Client: How does an antibody grip a surface where exposed hydrophobic side chains sit among arginine, lysine and polar loops? My target is NrdH, and my binder is an Fv.

Target: MVVLYTTNCPRCIVLEKKLKQKGIEFEARTDFDVKEMIKKGFASAPLLEVDGEIMAFNEANQWINNN

Starting design: VH: QVQLPESGPRLVKPSETLSLTCSVSGESISKDNVDWTWIRQHPGKGLEWIGNIYYTGITEYSPSLKTRLTISIDTSKNQFYLRLNSATAADTAVYYCARLGGIEDDDGIPALLLGVWGQGTTVTVSS VL: DIVMTQSPLSLPVTPGEPASISCRSSQSLVAGDDDTFLDWYLQKPGQSPQLLIYLVSRRFSGVPDRFSGSGSGTYFTLKISRVEAEDVGVYYCMQISDTSYTFGQGTKVEIK

The predicted pose of the binder on its target:
């Protein structure tokens, strides 16, 4: 239950490459509404969702490193 | 091969808008994995990040400049722009555009770096 | 906001001698060397900045092996094993975080 919300921006590509290198299965979502995520209090892409917990770039990067 | 010449007025009066253009050559500005970046350098001081724009129009601004700052992009002209409203003498600087990207074709080590810089253009804010 | 503090701010050197520049962050840039987005740039007199080191210790293409980077957490170092006359200029560290991109104040390296 790992979802990567991505626009293929530089930070997005960093997280995607790290997920693949770690062999972590994930679903990439490129059709998400960035404005709706911002209204919910989340930063723009990239966002990583793990079992319903949403993380921005720095936290997501740390999670990938530890898993 | 990628070049990022900056252009625009060298002299701006206080309270007016500072406006610059970065013309991208050698690659399309409509490129995944690249943020198009403005950075400035005050006289006798160091570098300060201003903001980024992704080709889709998504921007990220320095918190200290955000209220006066607009970065925009015109993919048909392969250009991106800086607009800084209500200029003051404190905005006098050399302005650079730059390319923030990941390492292409590395052996799996992703990175973020400013690999290409423009030559810089000096803007003076003075009466 | 993460503040990057360089030391020294001015570094007179004799060609052939080693040089060392430090960069300290106000917050931990945490977790393994590969996970820290910390770069080093050199601005030679009259030129735009150029990338030297990325990810703390990785040399960018074309950068001589006399340049090396190291560090973790809050403390990072750029070393030049034997300074050459062409190495004069201002060296900057830079970090990339969720909310900002922050440069150190710069270290001016010059021939004494």
């Amino acid at each position: 239950m790992v979802v990567l919300y991505t626009t293929n921006c530089p930070r997005c590509i960093v997280l995607e490459k790290k997920l693949k290198q770690k062999g972590i299965e994930f679903e990439a979502r490129t059709d998400f509404d960035v404005k709706e995520m911002i209204k919910k209090g989340f930063a723009s892409a990239p966002l990583l969702e793990v079992d319903g917990e949403i993380m921005a770039f720095n936290e997501a990067n740390q999670w990938i490193n530890n898993n | 091969q990628v070049q990022l010449p900056e252009s625009g007025p060298r002299l701006v009066k206080p309270s007016e808008t500072l406006s610059l253009t970065c013309s991208v050559s050698g690659e399309s500005i409509s490129k995944d994995n690249v943020d198009w970046t403005w950075i400035r350098q005050h006289p006798g001081k160091g570098l300060e990040w201003i903001g980024n724009i992704y080709y889709t129009g998504i921007t990220e601004y320095s918190p200290s400049l955000k209220t006066r700052l607009t970065i925009s992009i015109d993919t048909s002209k392969n250009q991106f722009y800086l607009r800084l409203n209500s200029a003051t003498a404190a905005d006098t600087a050399v302005y650079y555009c730059a390319r923030l990207g990941g390492i292409e074709d590395d052996d799996g080590i992703p990175a973020l770096l400013l690999g290409v810089w423009g030559q810089g253009t000096t803007v003076t804010v003075s009466s | 906001d993460i503040v990057m503090t360089q030391s020294p701010l001015s570094l007179p050197v004799t060609p052939g001698e080693p040089a060392s520049i430090s960069c300290r962050s106000s917050q931990s840039l945490v977790a393994g060397d590969d996970d820290t987005f910390l770069d080093w740039y050199l601005q030679k007199p009259g030129q735009s900045p150029q990338l030297l080191i990325y990810l703390v210790s990785r040399r960018f293409s074309g950068v001589p092996d006399r340049f090396s980077g190291s560090g973790s957490g809050t403390y990072f170092t750029l070393k030049i094993s034997r300074v050459e006359a062409e190495d004069v200029g201002v060296y900057y560290c830079m970090q990339i975080s969720d909310t900002s991109y922050t440069f150190g104040q710069g270290t001016k390296v010059e021939i004494k």

Consultant: It has to cover the nonpolar parts while giving buried polar groups new partners. Every structure and outcome here comes from a model's prediction, with nothing measured experimentally. Numbering is sequential along each chain; binder residues carry VH or VL, and all others are the target's.

Client: Take VH D35S with VL D35N, F37V and S97P. VH Asp35 rests on Pro10, VL Asp35 bonds to Lys18 and Asn65, VL Phe37 covers Val14 and Phe57, and the VL Ser97 backbone hydrogen-bonds to Arg11.

Consultant: The calculation strongly disfavors this design, and finds no reliable pose. Removing two charges and an aromatic ring together may cost too much.

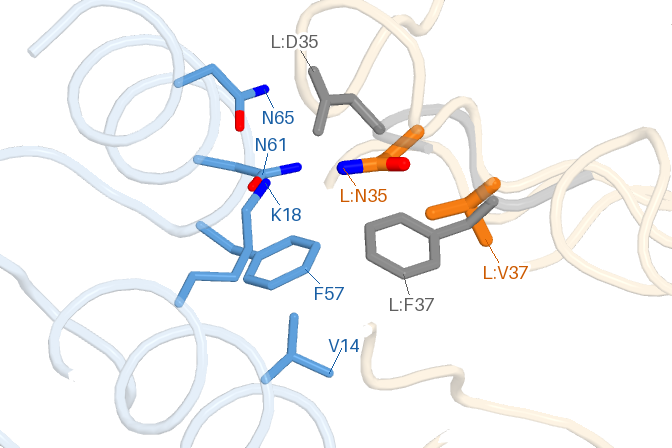
VL D35N and F37V, superposed on the earlier pose near Val14, Lys18 and Phe57, with old side chains gray, new ones orange and target residues blue. Throughout, dashed lines are the polar contacts of just the one model drawn; the description keeps to bonds found in a majority of the models.

Client: What about VH D32N, V34A, G108N and A111V? In that order, the old residues lie against Asn8, graze Pro10, bond to Gln21 through the backbone, and brush Val14.

Consultant: Computed binding drops sharply. The binder cannot be placed with confidence, so no contacts explain why.

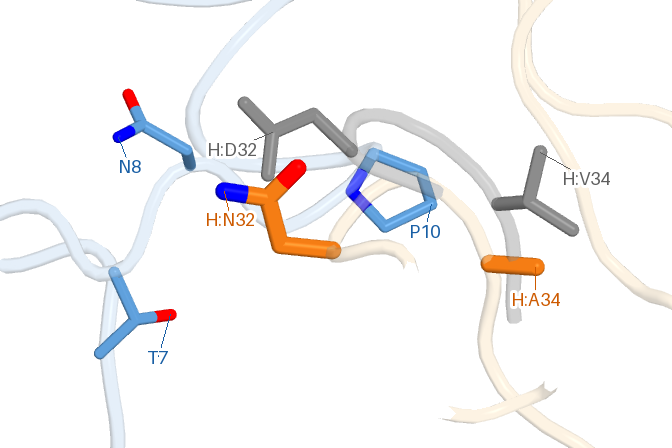
VH D32N and V34A near Thr7, Asn8 and Pro10.

Client: Suppose we combine VH D35L and A111Y with VL V30Y and D98N. VH Asp35 meets Pro10, VH Ala111 and VL Val30 skim Val14 and Gln62 respectively, and VL Asp98 bonds to the Asn58 backbone.

Consultant: Binding is much less likely, by the model, again without a trustworthy pose. Two tyrosines replacing small residues might crowd the interface.

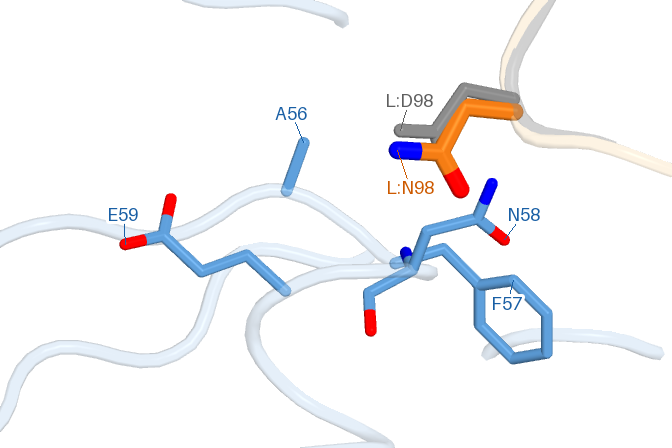
VL D98N superposed on the earlier pose, beside Phe57 and Asn58.

Client: And VH Y54F, L100K and A111M with VL D35E? VH Tyr54 bonds to the Thr7 and Asn8 backbone, VH Leu100 and Ala111 graze Pro10 and Val14, and VL Asp35 pairs with Lys18.

Consultant: The modelled interface deteriorates badly. The binder shifts: VH Phe54 lands on Thr30, VL Glu35 pairs with Lys17, and VH Asn33 lets go of Asn8 and Ile13. A lysine near the nonpolar Pro10 could be one cause.

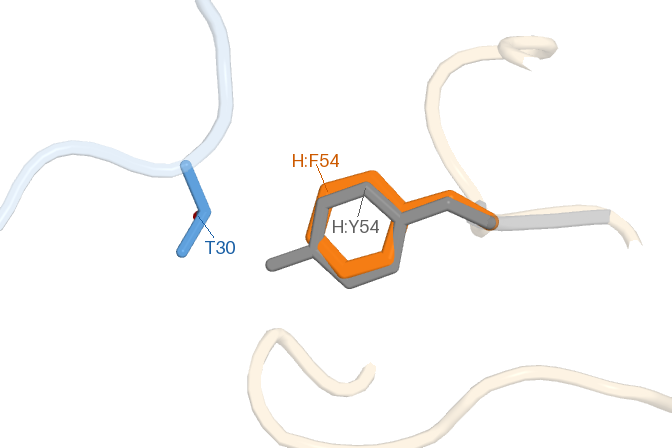
VH Y54F beside Thr30, with the designs superposed.

Client: How about VH G101T with VL D98N? The glycine just reaches Pro10, and the aspartate lies on Asn58, bonding to its backbone.

Consultant: This pair is predicted to strengthen binding and becomes the running best. VH Thr101 still only grazes Pro10, but VL Asn98 adds contact with Ala56 and bonds to the backbone of both Phe57 and Asn58. An amide can donate as well as accept hydrogen bonds, which probably suits that stretch, although the same replacement did not rescue the earlier combination.

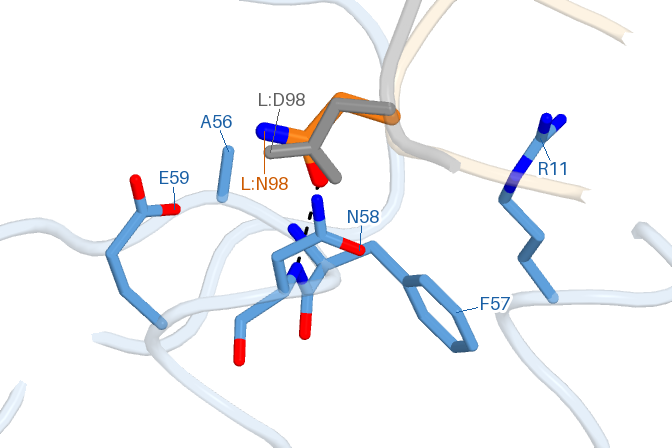
VL D98N beside Ala56, Phe57 and Asn58.

Client: From there, consider VH Y54I, L100F and P110S with VL S97N. VH Tyr54 bonds to Thr7 and Asn8, VH Leu100 now sits on Pro10, VH Pro110 spans Val14, Lys17, Lys18 and Gln21, and VL Ser97 holds Arg11 by its backbone.

Consultant: Computed binding goes up, and all four join the running best. VH Ile54 contacts Thr7, VH Phe100 covers Pro10, VH Ser110 hydrogen-bonds to Lys17, and VL Asn97 keeps the backbone bond. Bonds to Gln21 are lost, but VH Thr56 now bonds to Asp31 while VH Ile58 leans on Asp31 and Lys35. Perhaps the smaller residue at VH 54 lets its loop settle there.

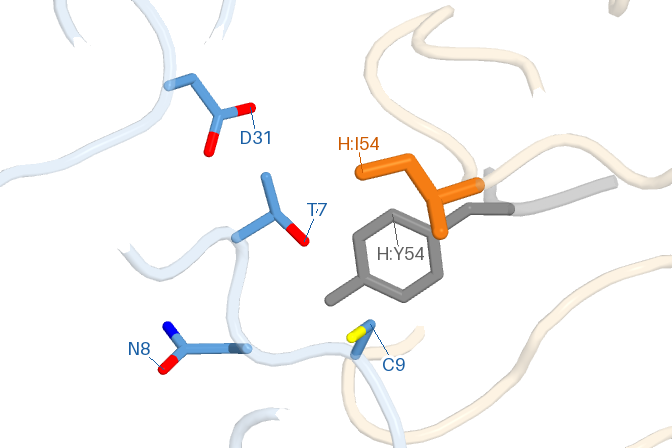
VH Y54I near Thr7, Asn8, Cys9 and Asp31.

Client: What do VH I54V, F100W and S110T do? Those positions engage Thr7, Pro10 and Lys17 respectively.

Consultant: They are disfavored by the calculation. VH Val54 reaches Cys9 as well as Thr7, but VH Trp100 scarcely meets Pro10, and VH Thr110 rests on Val14 and Lys17 without the hydrogen bond. The larger ring may fit Pro10 poorly.

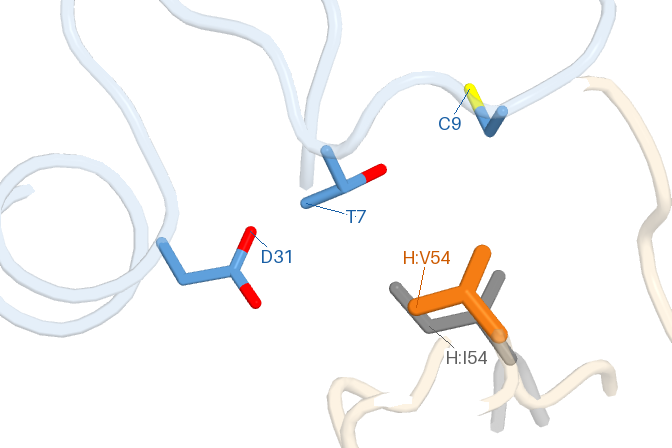
VH I54V near Thr7, Cys9 and Asp31.

Client: Then VH N33D and S110K? The asparagine shares a backbone hydrogen bond with Asn8 and touches Ile13; the serine bonds to Lys17.

Consultant: They are predicted to weaken binding greatly. In a different pose, VH Lys110 forms a salt bridge with Glu16, while VH Asp33 only skims Thr7 through Pro10. The new ion pair apparently cannot make up for the original fit.

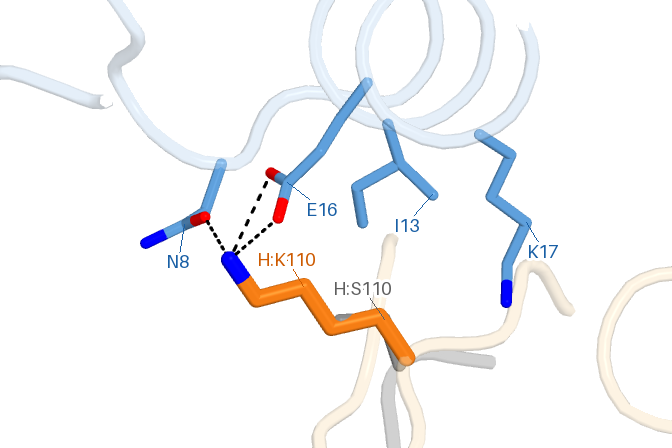
VH S110K near Asn8, Ile13, Glu16 and Lys17, with the designs superposed.

Client: Take VH V34L and I54Y with VL D35T. The valine brushes Pro10, the isoleucine contacts Thr7, and the aspartate holds Lys18 and Asn65.

Consultant: By the model, this design is far less likely to bind. The pose moves, VL Thr35 has no lasting partner, VH Tyr54 meets Cys9, and the contacts with Asp31 and Lys35 disappear. Loosening two separate edges plausibly explains it.

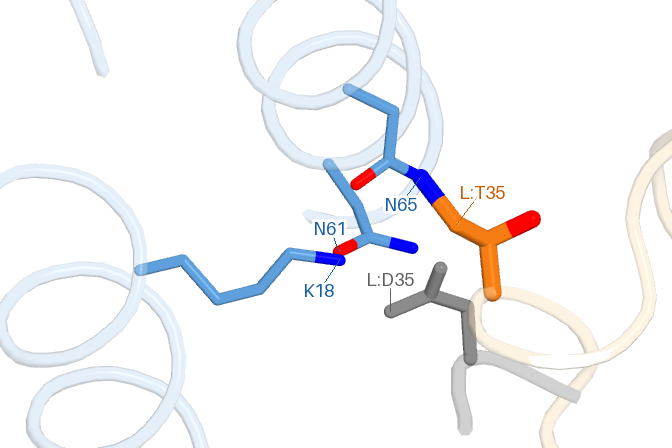
VL D35T near Lys18, Asn61 and Asn65.

Client: What of VH T56E, I58M and S110G? The threonine bonds to Asp31, the isoleucine lies on Asp31 and Lys35, and the serine bonds to Lys17.

Consultant: Computed binding falls steeply. VH Glu56 only brushes Thr7, VH Met58 moves to Thr7 and Val34, and VH Gly110 hardly reaches Val14. Glutamate cannot stand in for a hydroxyl donor, and Asp31 may repel it.

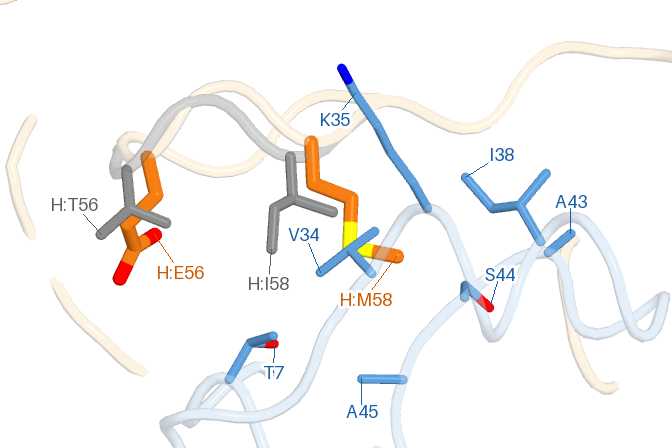
VH I58M and T56E near Thr7, Val34 and Lys35.

Client: And VH T56G and S110P with VL N97L? The old residues hydrogen-bond to Asp31, Lys17 and Arg11 respectively.

Consultant: The calculation heavily disfavors them. VH Pro110 regains its broad contact, and VL Leu97 keeps the Arg11 bond while adding Phe57 and Asn58. However, Asp31 loses VH Thr56 and Ile58, and Lys17 loses its salt bridge with VH Glu104. The added packing seems not to repay those losses.

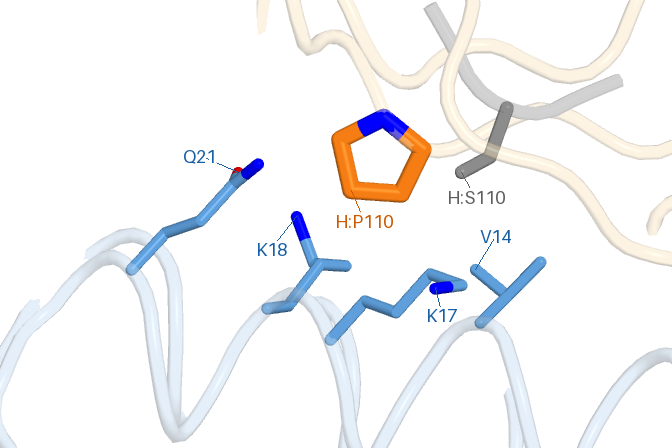
VH S110P beside Val14, Lys17, Lys18 and Gln21.

Client: Consider VH L112S with VL D35G. The leucine nestles among Pro10, Arg11, Val14 and Phe57; the aspartate holds Lys18 and Asn65.

Consultant: The modelled interface deteriorates severely, and the binder adopts another pose. VH Ser112 contacts only Pro10, bonding to its backbone, and VL Gly35 just skims Lys17. Serine is probably too small and polar for this patch, though the lost salt bridge may matter too.

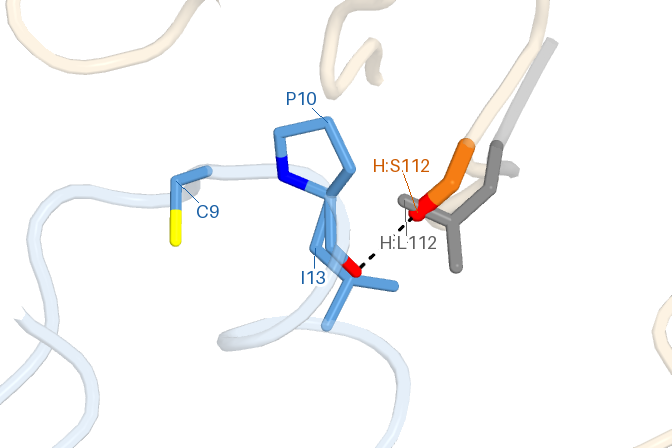
VH L112S near Cys9, Pro10 and Ile13, with the designs superposed.

Client: How do VH D32G and E60D fare? The aspartate rests on Asn8; the glutamate pairs with Arg11 and touches Ser44.

Consultant: Computed binding goes down. VH Gly32 hardly touches Asn8, and the shorter VH Asp60 gives up Arg11 for a hydrogen bond to Ser44. Contacts with Asp31 also go. Either replacement could be responsible.

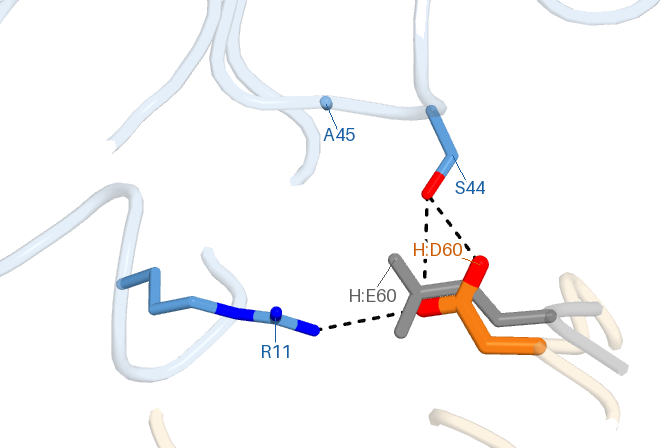
VH E60D near Arg11 and Ser44.

Client: What about VH V34L and L112F with VL D35Q and F37G? VH Val34 grazes Pro10, VH Leu112 and VL Phe37 share Val14 and Phe57, and VL Asp35 pairs with Lys18.

Consultant: This set is predicted to weaken binding. VH Phe112 keeps its other partners but misses Val14, VL Gly37 makes no stable contact, and VL Gln35 turns to Phe57 and Asn61. VH Phe100 also leaves Pro10. One added ring apparently does not replace the shared cover.

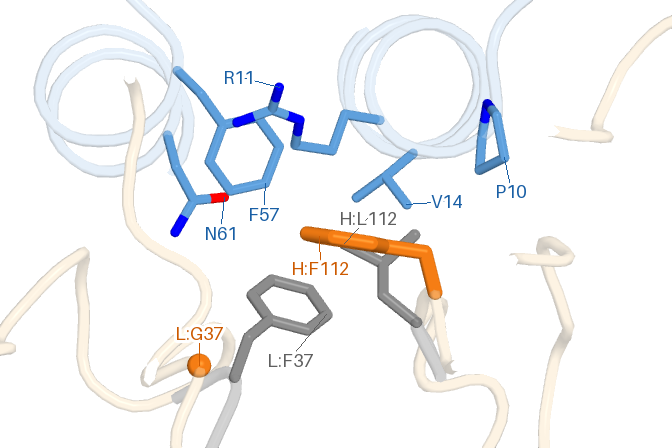
VH L112F and VL F37G around Pro10, Val14 and Phe57.

Client: Suppose we make VH S110A with VL F37L, N98S and S100R. VH Ser110 bonds to Lys17, VL Phe37 covers Val14 and Phe57, VL Asn98 bonds to Arg11 and Phe57 through Glu59, and VL Ser100 brushes Arg11.

Consultant: Binding becomes much less likely in the model, with no dependable pose. Shortening the asparagine and putting arginine beside Arg11 are both plausible causes.

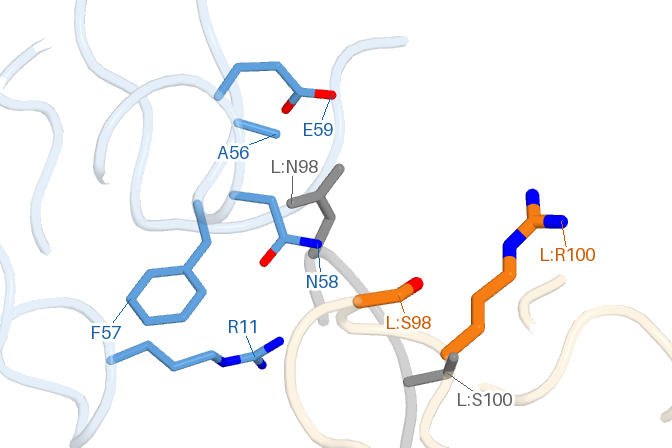
VL N98S and S100R superposed on the earlier pose, near Arg11, Phe57 and Asn58.

Client: And VH D35K, G108N and L112F? The aspartate meets Pro10, the glycine currently has no stable partner, and the leucine contacts Pro10, Arg11, Val14 and Phe57.

Consultant: The calculation disfavors these by a wide margin and leaves the pose uncertain. The same phenylalanine allowed a pose earlier, so I suspect the other replacements, particularly a lysine near Arg11.

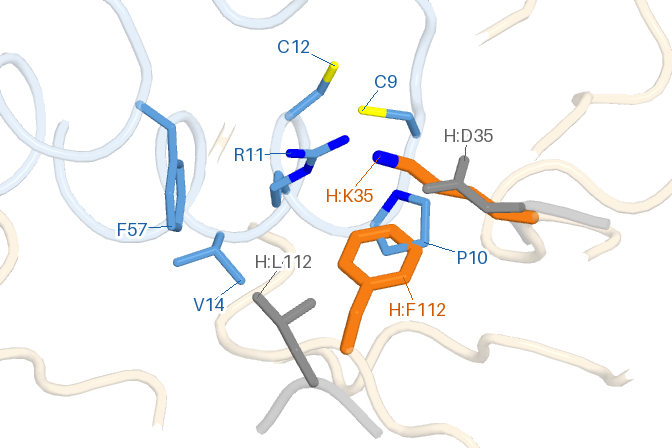
VH L112F and D35K superposed on the earlier pose, near Pro10, Arg11 and Val14.

Client: Take VH E60D with VL G32N and Y101L. The glutamate pairs with Arg11 and touches Ser44; neither VL residue now makes steady contact.

Consultant: The modelled interface improves, and all three enter the running best. VH Asp60 bonds to Ser44, VL Leu101 grazes Arg11, and VL Asn32 stays free. VH Phe100 gains contact with Arg11, which also pairs with VH Asp35 in this design. Removing the tyrosine may let the surroundings of Arg11 rearrange. Since VH E60D also appeared in a disfavored design, its effect alone is unclear.

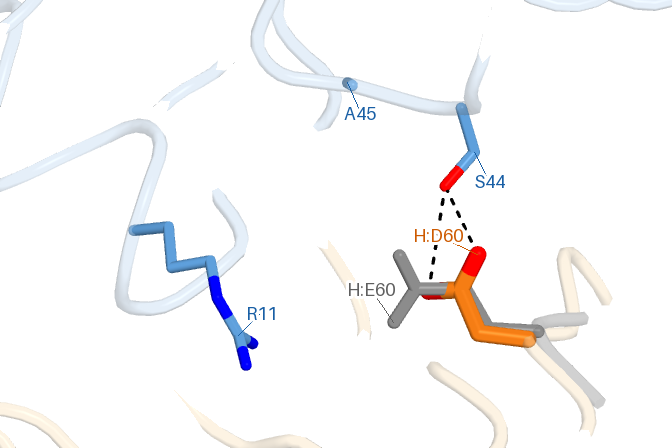
VH E60D beside Arg11, Ser44 and Ala45.

Client: Which design comes out best overall?

Consultant: That one, with a confidently modelled interface and predicted binding far above the start. It carries VH Y54I, E60D, L100F, G101T and P110S, plus VL G32N, S97N, D98N and Y101L.

Final design: VH: QVQLPESGPRLVKPSETLSLTCSVSGESISKDNVDWTWIRQHPGKGLEWIGNIIYTGITDYSPSLKTRLTISIDTSKNQFYLRLNSATAADTAVYYCARFTGIEDDDGISALLLGVWGQGTTVTVSS VL: DIVMTQSPLSLPVTPGEPASISCRSSQSLVANDDDTFLDWYLQKPGQSPQLLIYLVSRRFSGVPDRFSGSGSGTYFTLKISRVEAEDVGVYYCMQINNTSLTFGQGTKVEIK

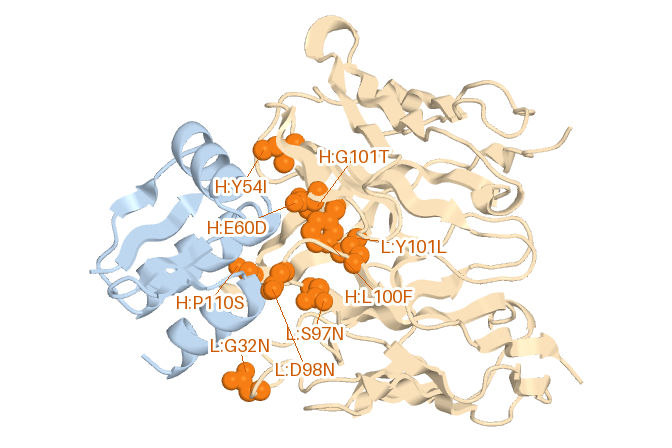
The final complex, with the target pale blue, the binder pale orange and side chains that differ from the start as orange spheres.

Client: So what does this target want?

Consultant: The predictions favor a nonpolar center, with leucine at VH 112 and phenylalanines at VH 100 and VL 37 covering Pro10, Val14 and Phe57. Around it they favor acids facing the target's bases: VH Asp35 for Arg11, VH Glu104 for Lys17 and VL Asp35 for Lys18. At the edges, they favor an amide at VL 98 against the Phe57 and Asn58 backbone, VH Asn33 holding Asn8, and VH Thr56 and Ile58 against Asp31, beside a compact isoleucine at VH 54.

They argue against adding positive charge near Arg11, shrinking the central hydrophobic residues, or replacing either Asp35 or VH Thr56. Every design changed several positions together, so each preference remains an inference.